The target is SecB from Thermodesulfobacteriota, a chaperone that keeps proteins unfolded for export.

Target sequence: MTDSNDLTFLDFRLVKLDFCINEQFSNVGQATVRTEFKVRQENNGARLKVYLTIFFKDKTAPFSIHLEGVGLFELKKPLNDTEIEELTHTYCTTTIFPYMREIIADISRRAGFPPLHIPQIDFAQVFKQQATEQTHHTLH

Starting nanobody sequence: EVKLVESGGGLVQPGGSLRLSCAASGSIFSFDEMGWYRQTPGKQRDLVADIVWGFKAYYGDSVKGRFTISRDNTKNTVYLQMNSLKPEDTAVYYCYGKKEGSPAYWGQGTQVTVSS

The two are predicted to dock like this:
């Protein structure tokens, strides 16, 4: 596992937020929402940008979200492509995810829903499997 | 249409100085990052300097201490002060600008030639 001491986190920025209420939502029971994650990175040898996208594919959710954020990191030493990919899928996404989780909770609350708090995510596992992370949320 | 226009290139003797400017036209947004690359014939573009998200400027090793990048934060304009120029600094210098979430924009380049 590549050591997190190889990067310094500098800042996070919002790139895209697309939020729409599903007016056809019917809550006749518990709703399971499939949350998907995508990552990409840009590396110039000194600075690394990691873009994390969080979105729903499920039309049965009470709202839809498409959120993209980017973290800026400084490399403490040159890193090869394998090291960069490992850090991107583990340290970098884990570092920027709390910023994005807060945005999701805030926008859902402002739209009149109970805040949607996405649970802790094992990003190493998510990106290895290319799996959709399933979020269980009950609305009244 | 967003266009980046470089100016300030030219011919200078070794040890001399030049100041490059790059201004965006047609943009309704402030770039998140701006900077300079340079290219000599038959080689890939090399990063010379950039300013990313207002953080401390980054410089390529071969120009550190001799070149200074600066940016007008209220405008999409970036400058490169090049001092103590050497023949190996001869290249076409390209300005670029990037808004996060969009592809980078590039200028057409300005020639810098350092020759006695």
């Amino acid at each position: 596992m590549t050591d997190s001491n190889d990067l310094t986190f500098l800042d996070f920025r919002l790139v895209k937020l697309d939020f729409c209420i599903n007016e056809q939502f019917s809550n006749v029971g518990q709703a399971t929402v499939r949350t998907e994650f995508k990552v990409r990175q840009e590396n110039n040898g000194a600075r690394l940008k990691v873009y994390l996208t969080i979105f729903f594919k499920d039309k049965t959710a009470p709202f839809s979200i498409h959120l993209e954020g980017v973290g800026l990191f400084e490399l403490k030493k040159p890193l090869n492509d394998t090291e960069i990919e490992e850090l991107t899928h583990t340290y970098c996404t884990t570092t920027i995810f709390p910023y994005m989780r807060e945005i999701i909770a805030d926008i859902s609350r402002r739209a009149g829903f109970p805040p949607l708090h996405i649970p802790q995510i094992d990003f190493a596992q998510v990106f290895k499997q290319q799996a959709t992370e399933q979020t269980h949320h009950t609305l009244h | 249409e967003v266009k980046l226009v470089e100016s300030g290139g030219g011919l200078v003797q070794p040890g001399g100085s030049l100041r490059l400017s790059c201004a965006a036209s047609g943009s309704i947004f402030s770039f998140d990052e701006m900077g300079w690359y340079r290219q000599t014939p038959g080689k890939q573009r090399d990063l010379v300097a950039d300013i990313v998200w207002g953080f401390k400027a980054y410089y390529g090793d071969s120009v550190k201490g001799r070149f200074t990048i600066s940016r007008d934060n209220t405008k999409n304009t970036v400058y490169l002060q090049m001092n103590s120029l050497k023949p190996e600094d001869t290249a076409v210098y390209y300005c670029y600008g990037k808004k996060e979430g969009s592809p980078a924009y590039w200028g057409q380049g300005t020639q810098v030639t350092v020759s006695s």

The site lies mostly on the target's strands, where nonpolar L10, F12, V70 and L72 sit among charged D11, R13, E42, R47, K49 and E74. Numbering is sequential along each chain, with no antibody scheme, and CDR1 to CDR3 are the nanobody's binding loops. Every structure and binding outcome here is computed rather than measured.

Design 1 makes V52I+K56H in CDR2. V52 rests against target L72, and K56 has a backbone hydrogen bond with target R47. Would the pair be worth keeping?

Result: Yes, predicted binding improves greatly, and this becomes the baseline, the design that further substitutions build on. I52 reaches target R47, K49 and L72. H56 keeps the backbone bond, takes over binder F55's contacts with target L10, D11 and L72, and hydrogen-bonds to D11. Binder D50 gains a salt bridge to target R47. Fuller packing and new polar pairings probably help, though neither substitution is tested alone.

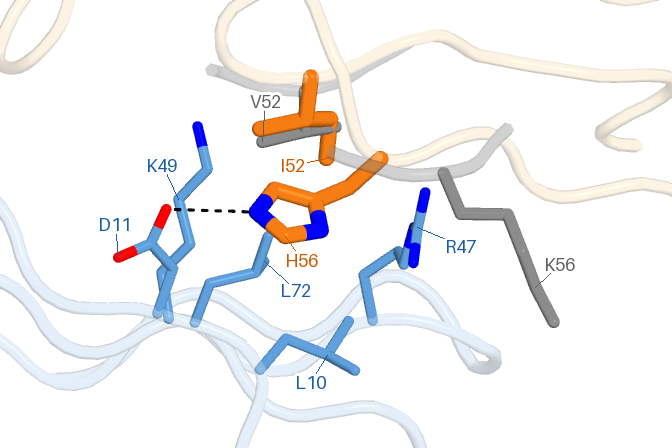
V52I+K56H near target L10, D11, R47, K49 and L72, with the old binder overlaid on the new pose, old side chains gray, new ones orange and target residues blue. The close-ups each come from a single predicted structure, whose polar contacts are dashed; the text counts only contacts that most of the models share.

Design 2 makes I52L+G101A. I52 contacts target R47, K49 and L72, while G101 in CDR3 grazes target R40 and Y51. Is binding tightened or loosened?

Result: Loosened considerably, by the look of the prediction, so the baseline stays. L52 loses target K49, and A101 adds only a faint touch on target V15. Leucine's different branching may fit less well, or the loop may need glycine's flexibility.

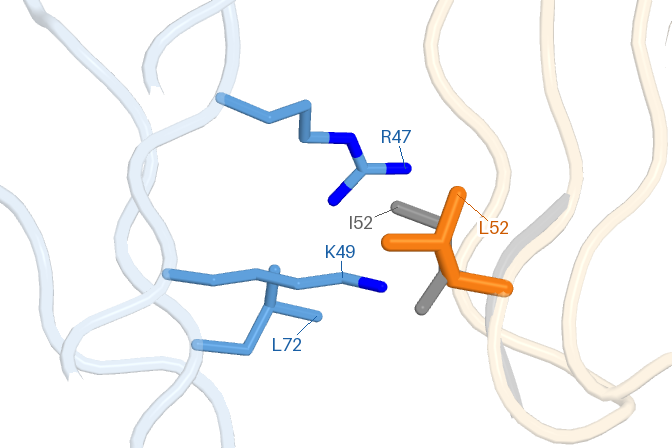
I52L beside target R47, K49 and L72.

Design 3 makes W53E in CDR2, where W53 lies across target D11, F12, R13, V70 and L72. Does this leave binding intact?

Result: No, predicted binding is badly impaired, and the substitution is dropped. No reliable bound arrangement emerges. Glutamate probably cannot replace the broad ring over this partly nonpolar patch, and target D11 may repel it.

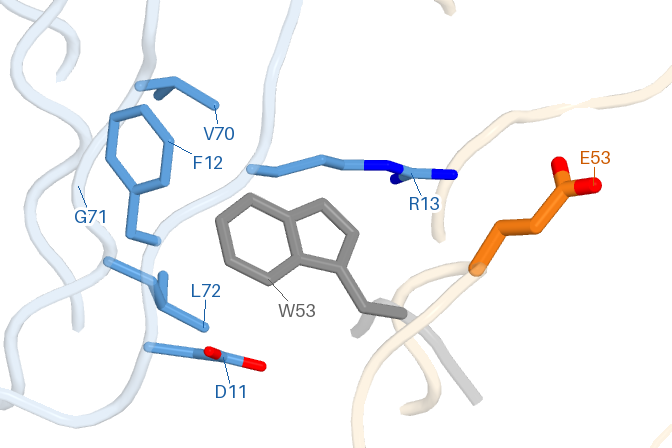
W53E beside target D11, F12, R13, V70 and L72.

Design 4 makes E33D+I52K. E33 in CDR1 forms a salt bridge with target K49, and I52 sits against target R47, K49 and L72. What happens to binding?

Result: It is predicted to deteriorate sharply, and the baseline stands. The binder cannot be placed with confidence. Lysine would bring positive charge beside target R47 and K49, while the shorter aspartate might fall short of its partner.

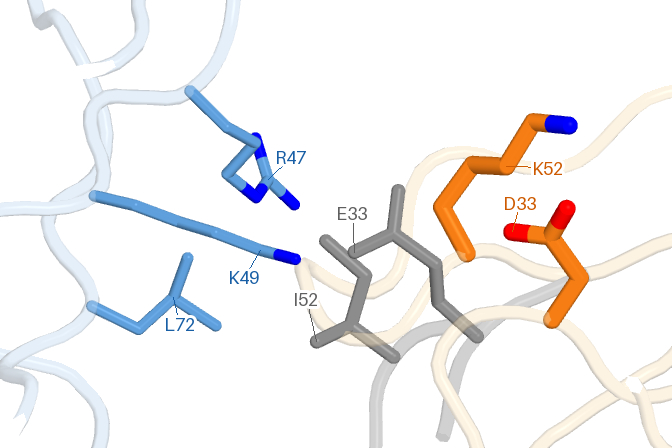
E33D+I52K near target R47, K49 and L72.

Design 5 makes D50E+I52T in CDR2. D50 pairs with target R47, which I52 also touches. Would this tighten or loosen the grip?

Result: Loosen it greatly, the prediction says, so neither is kept. The bound position is uncertain. Glutamate's extra length may upset the salt bridge, and threonine offers less nonpolar surface than isoleucine.

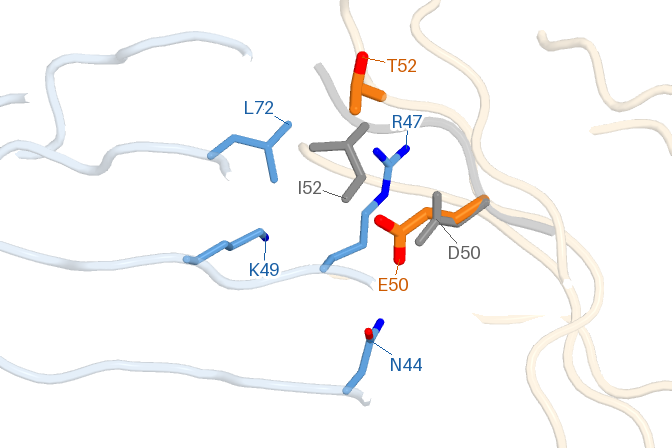
D50E+I52T overlaid on the earlier pose, near target N44, R47, K49 and L72.

Design 6 makes Y58F in CDR2, where Y58 leans on target A46 and R47. Is binding tightened or loosened?

Result: Tightened, by the look of the prediction, and this is the new baseline. F58 keeps both contacts and adds target L10, L72 and E74. Removing the hydroxyl probably lets the ring settle nearer the leucines without burying a polar group. Binder E33 gains a salt bridge to target R47, and binder D50 a hydrogen bond to target N44. In exchange, E33 nears the like-charged target E42, I52 loses target K49, and H56 loses target L10 and its backbone bond with R47.

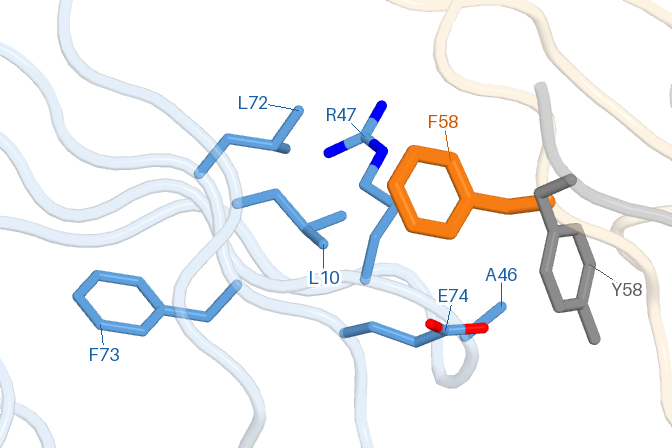
Y58F among target L10, A46, R47, L72 and E74.

Design 7 makes D50N+F58D. D50 bonds to target N44 and R47, and F58 covers the patch around target L10 and L72. Does this leave binding intact?

Result: No, predicted binding suffers heavily, and the baseline is unchanged. The complex is too uncertain to read contacts from. Asparagine cannot form the salt bridge, and D58 would put a charge near the target's leucines and acidic E74, so both may contribute.

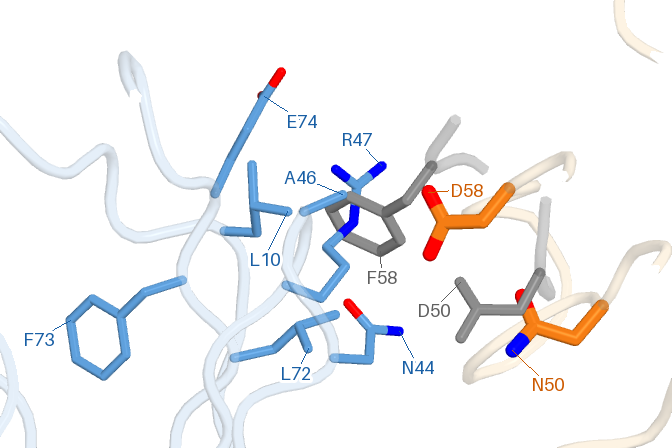
D50N+F58D near target L10, N44, R47, L72 and E74.

Design 8 makes H56L+E100I. H56 hydrogen-bonds to target D11 and touches L72. E100 in CDR3 forms a salt bridge with target K49 and a hydrogen bond with target Y51. What happens to binding?

Result: It is expected to deteriorate greatly, so the pair is discarded. L56 only brushes target L72, and I100 rests on target V15 instead of its old partners. The likely cost is the polar bonds that neither hydrocarbon side chain can make.

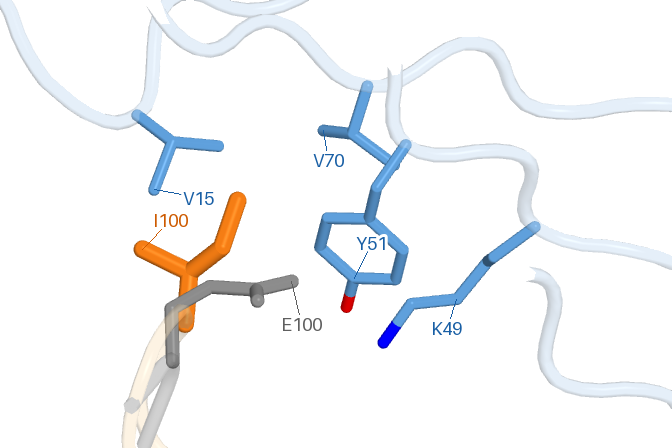
E100I beside target V15, K49, Y51 and V70.

Design 9 makes W53R+H56Y. Both old residues touch target D11 and L72, and W53 also covers target F12, R13 and V70. Would this tighten or loosen the grip?

Result: Loosen it, according to the prediction, and the baseline holds. R53 forms a salt bridge with target D11 but sits beside positive R13 and gives up F12, V70 and L72. Y56 contacts target L10, D11 and L72 without histidine's hydrogen bond. The lost packing at position 53 plausibly outweighs the new charge pair.

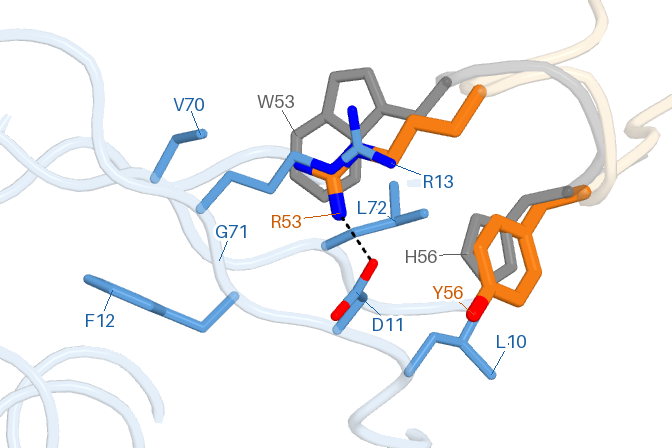
W53R+H56Y near target L10, D11, F12, R13, V70 and L72.

Design 10 makes W53K alone, replacing the ring that spans target D11 to R13, V70 and L72. Would it be worth keeping?

Result: No, predicted binding declines steeply, with no dependable placement of the binder. A slender, charged chain is probably a poor stand-in for tryptophan's flat face, especially beside target R13.

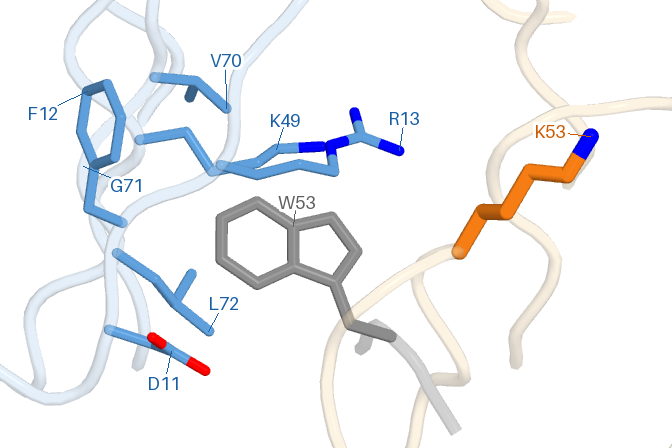
W53K beside target D11, F12, R13, V70 and L72.

Design 11 makes H56Y+E100D. H56 engages target D11 and L72, and E100 bonds to target K49 and Y51. Does this leave binding intact?

Result: Yes, and predicted binding improves, making this the baseline. Y56 keeps histidine's contacts, including the hydrogen bond to target D11, and adds target L10. D100 retains the salt bridge, while target Y51 now hydrogen-bonds to the backbone of binder G101. I52 loses target R47. The larger ring may pack more fully and the shorter acid may draw CDR3 closer, but their shares cannot be separated.

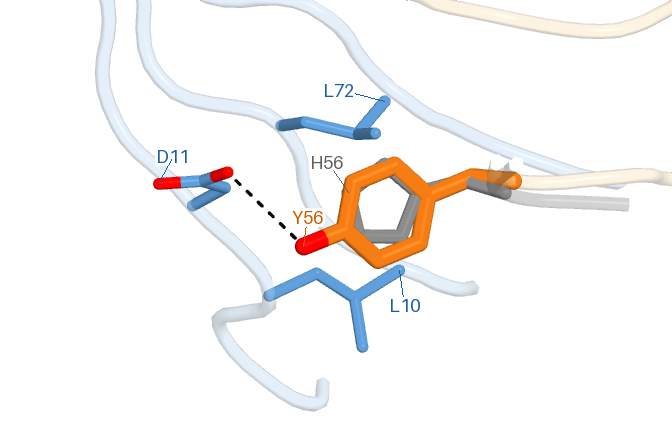
H56Y beside target L10, D11 and L72.

Design 12 makes W53L+Y59L. W53 covers target D11 to R13, V70 and L72, whereas Y59 in CDR2 only skims target A46. What happens to binding?

Result: It is predicted to fall sharply, and neither substitution is retained. L53 holds only target R13, and L59 remains peripheral. Binder G101 loses its bond to target Y51, and gains elsewhere, including a salt bridge from binder D32 to target R13, do not compensate. Being nonpolar seems insufficient at position 53 without tryptophan's breadth.

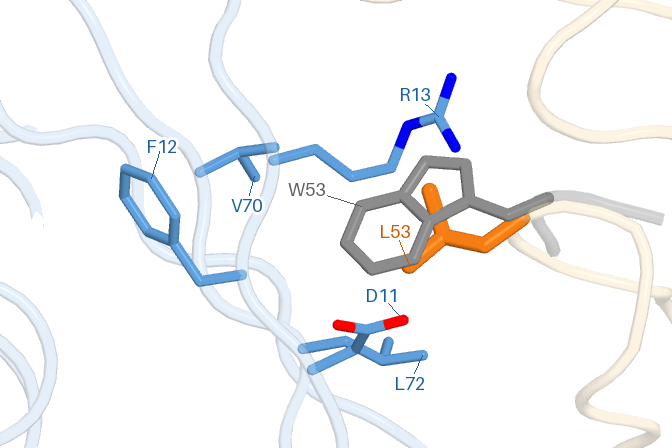
W53L beside target D11, F12, R13, V70 and L72.

Design 13 makes F58W+D100E. F58 nestles among target L10, A46, R47, L72 and E74, and D100 pairs with target K49. Would this tighten or loosen the grip?

Result: Loosen it markedly, in the prediction, so the baseline remains. W58 keeps the same neighbors and hydrogen-bonds to target E74. E100 keeps the salt bridge and replaces G101 in bonding to target Y51, while binder framework residue L47 loses target N44. These contacts do not explain so large a drop, though the bulkier ring may strain the fit.

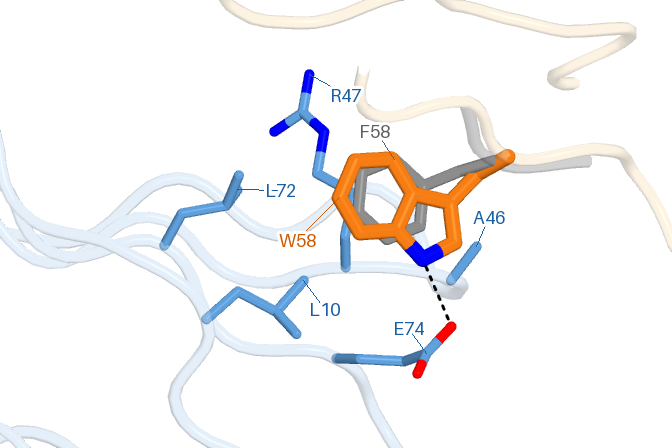
F58W among target L10, A46, R47, L72 and E74.

Design 14 makes Y56K+K98Y. Y56 lies against target L10, D11 and L72. K98 in CDR3 forms a salt bridge with target E42, close to the like-charged target K49. Would the pair be worth keeping?

Result: No, predicted binding declines greatly, and no trustworthy complex is obtained. Losing the ring at 56 and the charge at 98 probably costs more than any relief from repulsion.

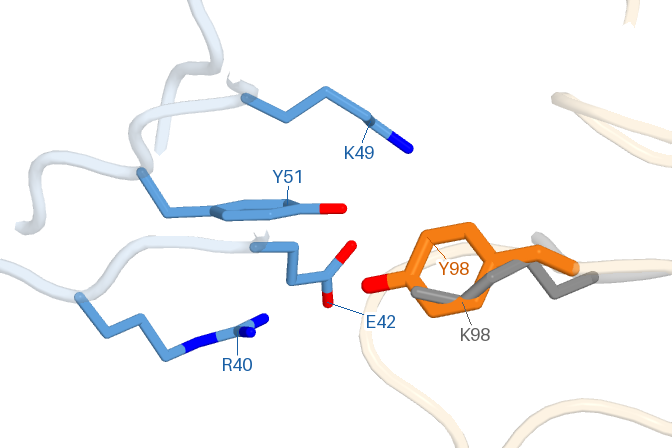
K98Y overlaid on the earlier pose, near target R40, E42, K49 and Y51.

Design 15 makes E33F. E33 forms salt bridges with target R47 and K49, though it lies near acidic target E42. Is binding tightened or loosened?

Result: Loosened severely, by the look of the prediction, so E33 stays. The binder's position is unresolved. Phenylalanine cannot form either salt bridge, and its bulk probably suits this charged patch poorly.

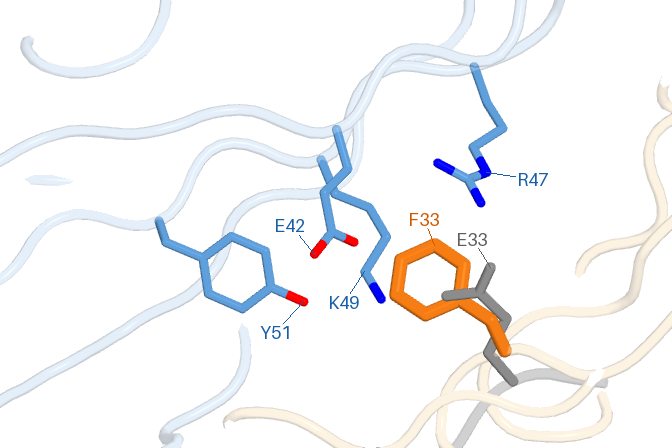
E33F overlaid on the earlier pose, near target E42, R47, K49 and Y51.

The best overall is design 11, carrying V52I+K56Y+Y58F+E100D relative to the start. It is predicted to bind far better than the starting nanobody, with a confidently modelled interface.

Final sequence: EVKLVESGGGLVQPGGSLRLSCAASGSIFSFDEMGWYRQTPGKQRDLVADIIWGFYAFYGDSVKGRFTISRDNTKNTVYLQMNSLKPEDTAVYYCYGKKDGSPAYWGQGTQVTVSS

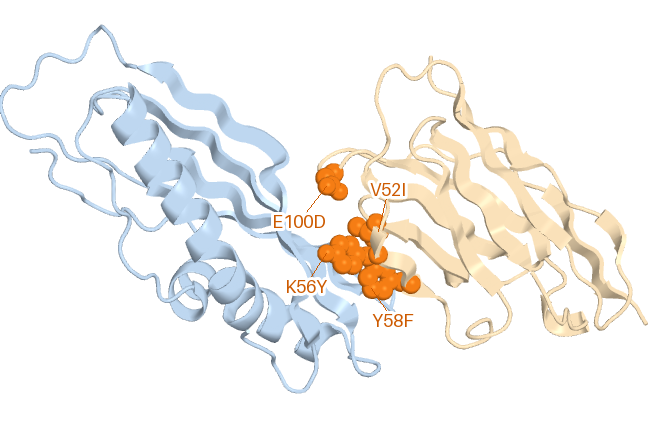
The final complex, with the target pale blue, the binder pale orange and side chains that differ from the start as orange spheres.

The predictions favor a binder whose CDR2 clusters rings and a branched side chain around target L72. That means broad tryptophan at 53, isoleucine at 52, phenylalanine rather than tyrosine at 58, and at 56 a ring that can hydrogen-bond to target D11, as tyrosine does. Around this core they favor complementary charges: binder E33, D50 and D100 facing the target's R47 and K49 pair, and binder K98 facing target E42.

They argue against charged or smaller residues at 53 and against trading the acid at 33 for a nonpolar ring. More tentatively, since the evidence comes from paired substitutions, they discourage polar residues at 52, charge or extra bulk at 58, losing the ring at 56, and removing the charges at 50, 98 or 100.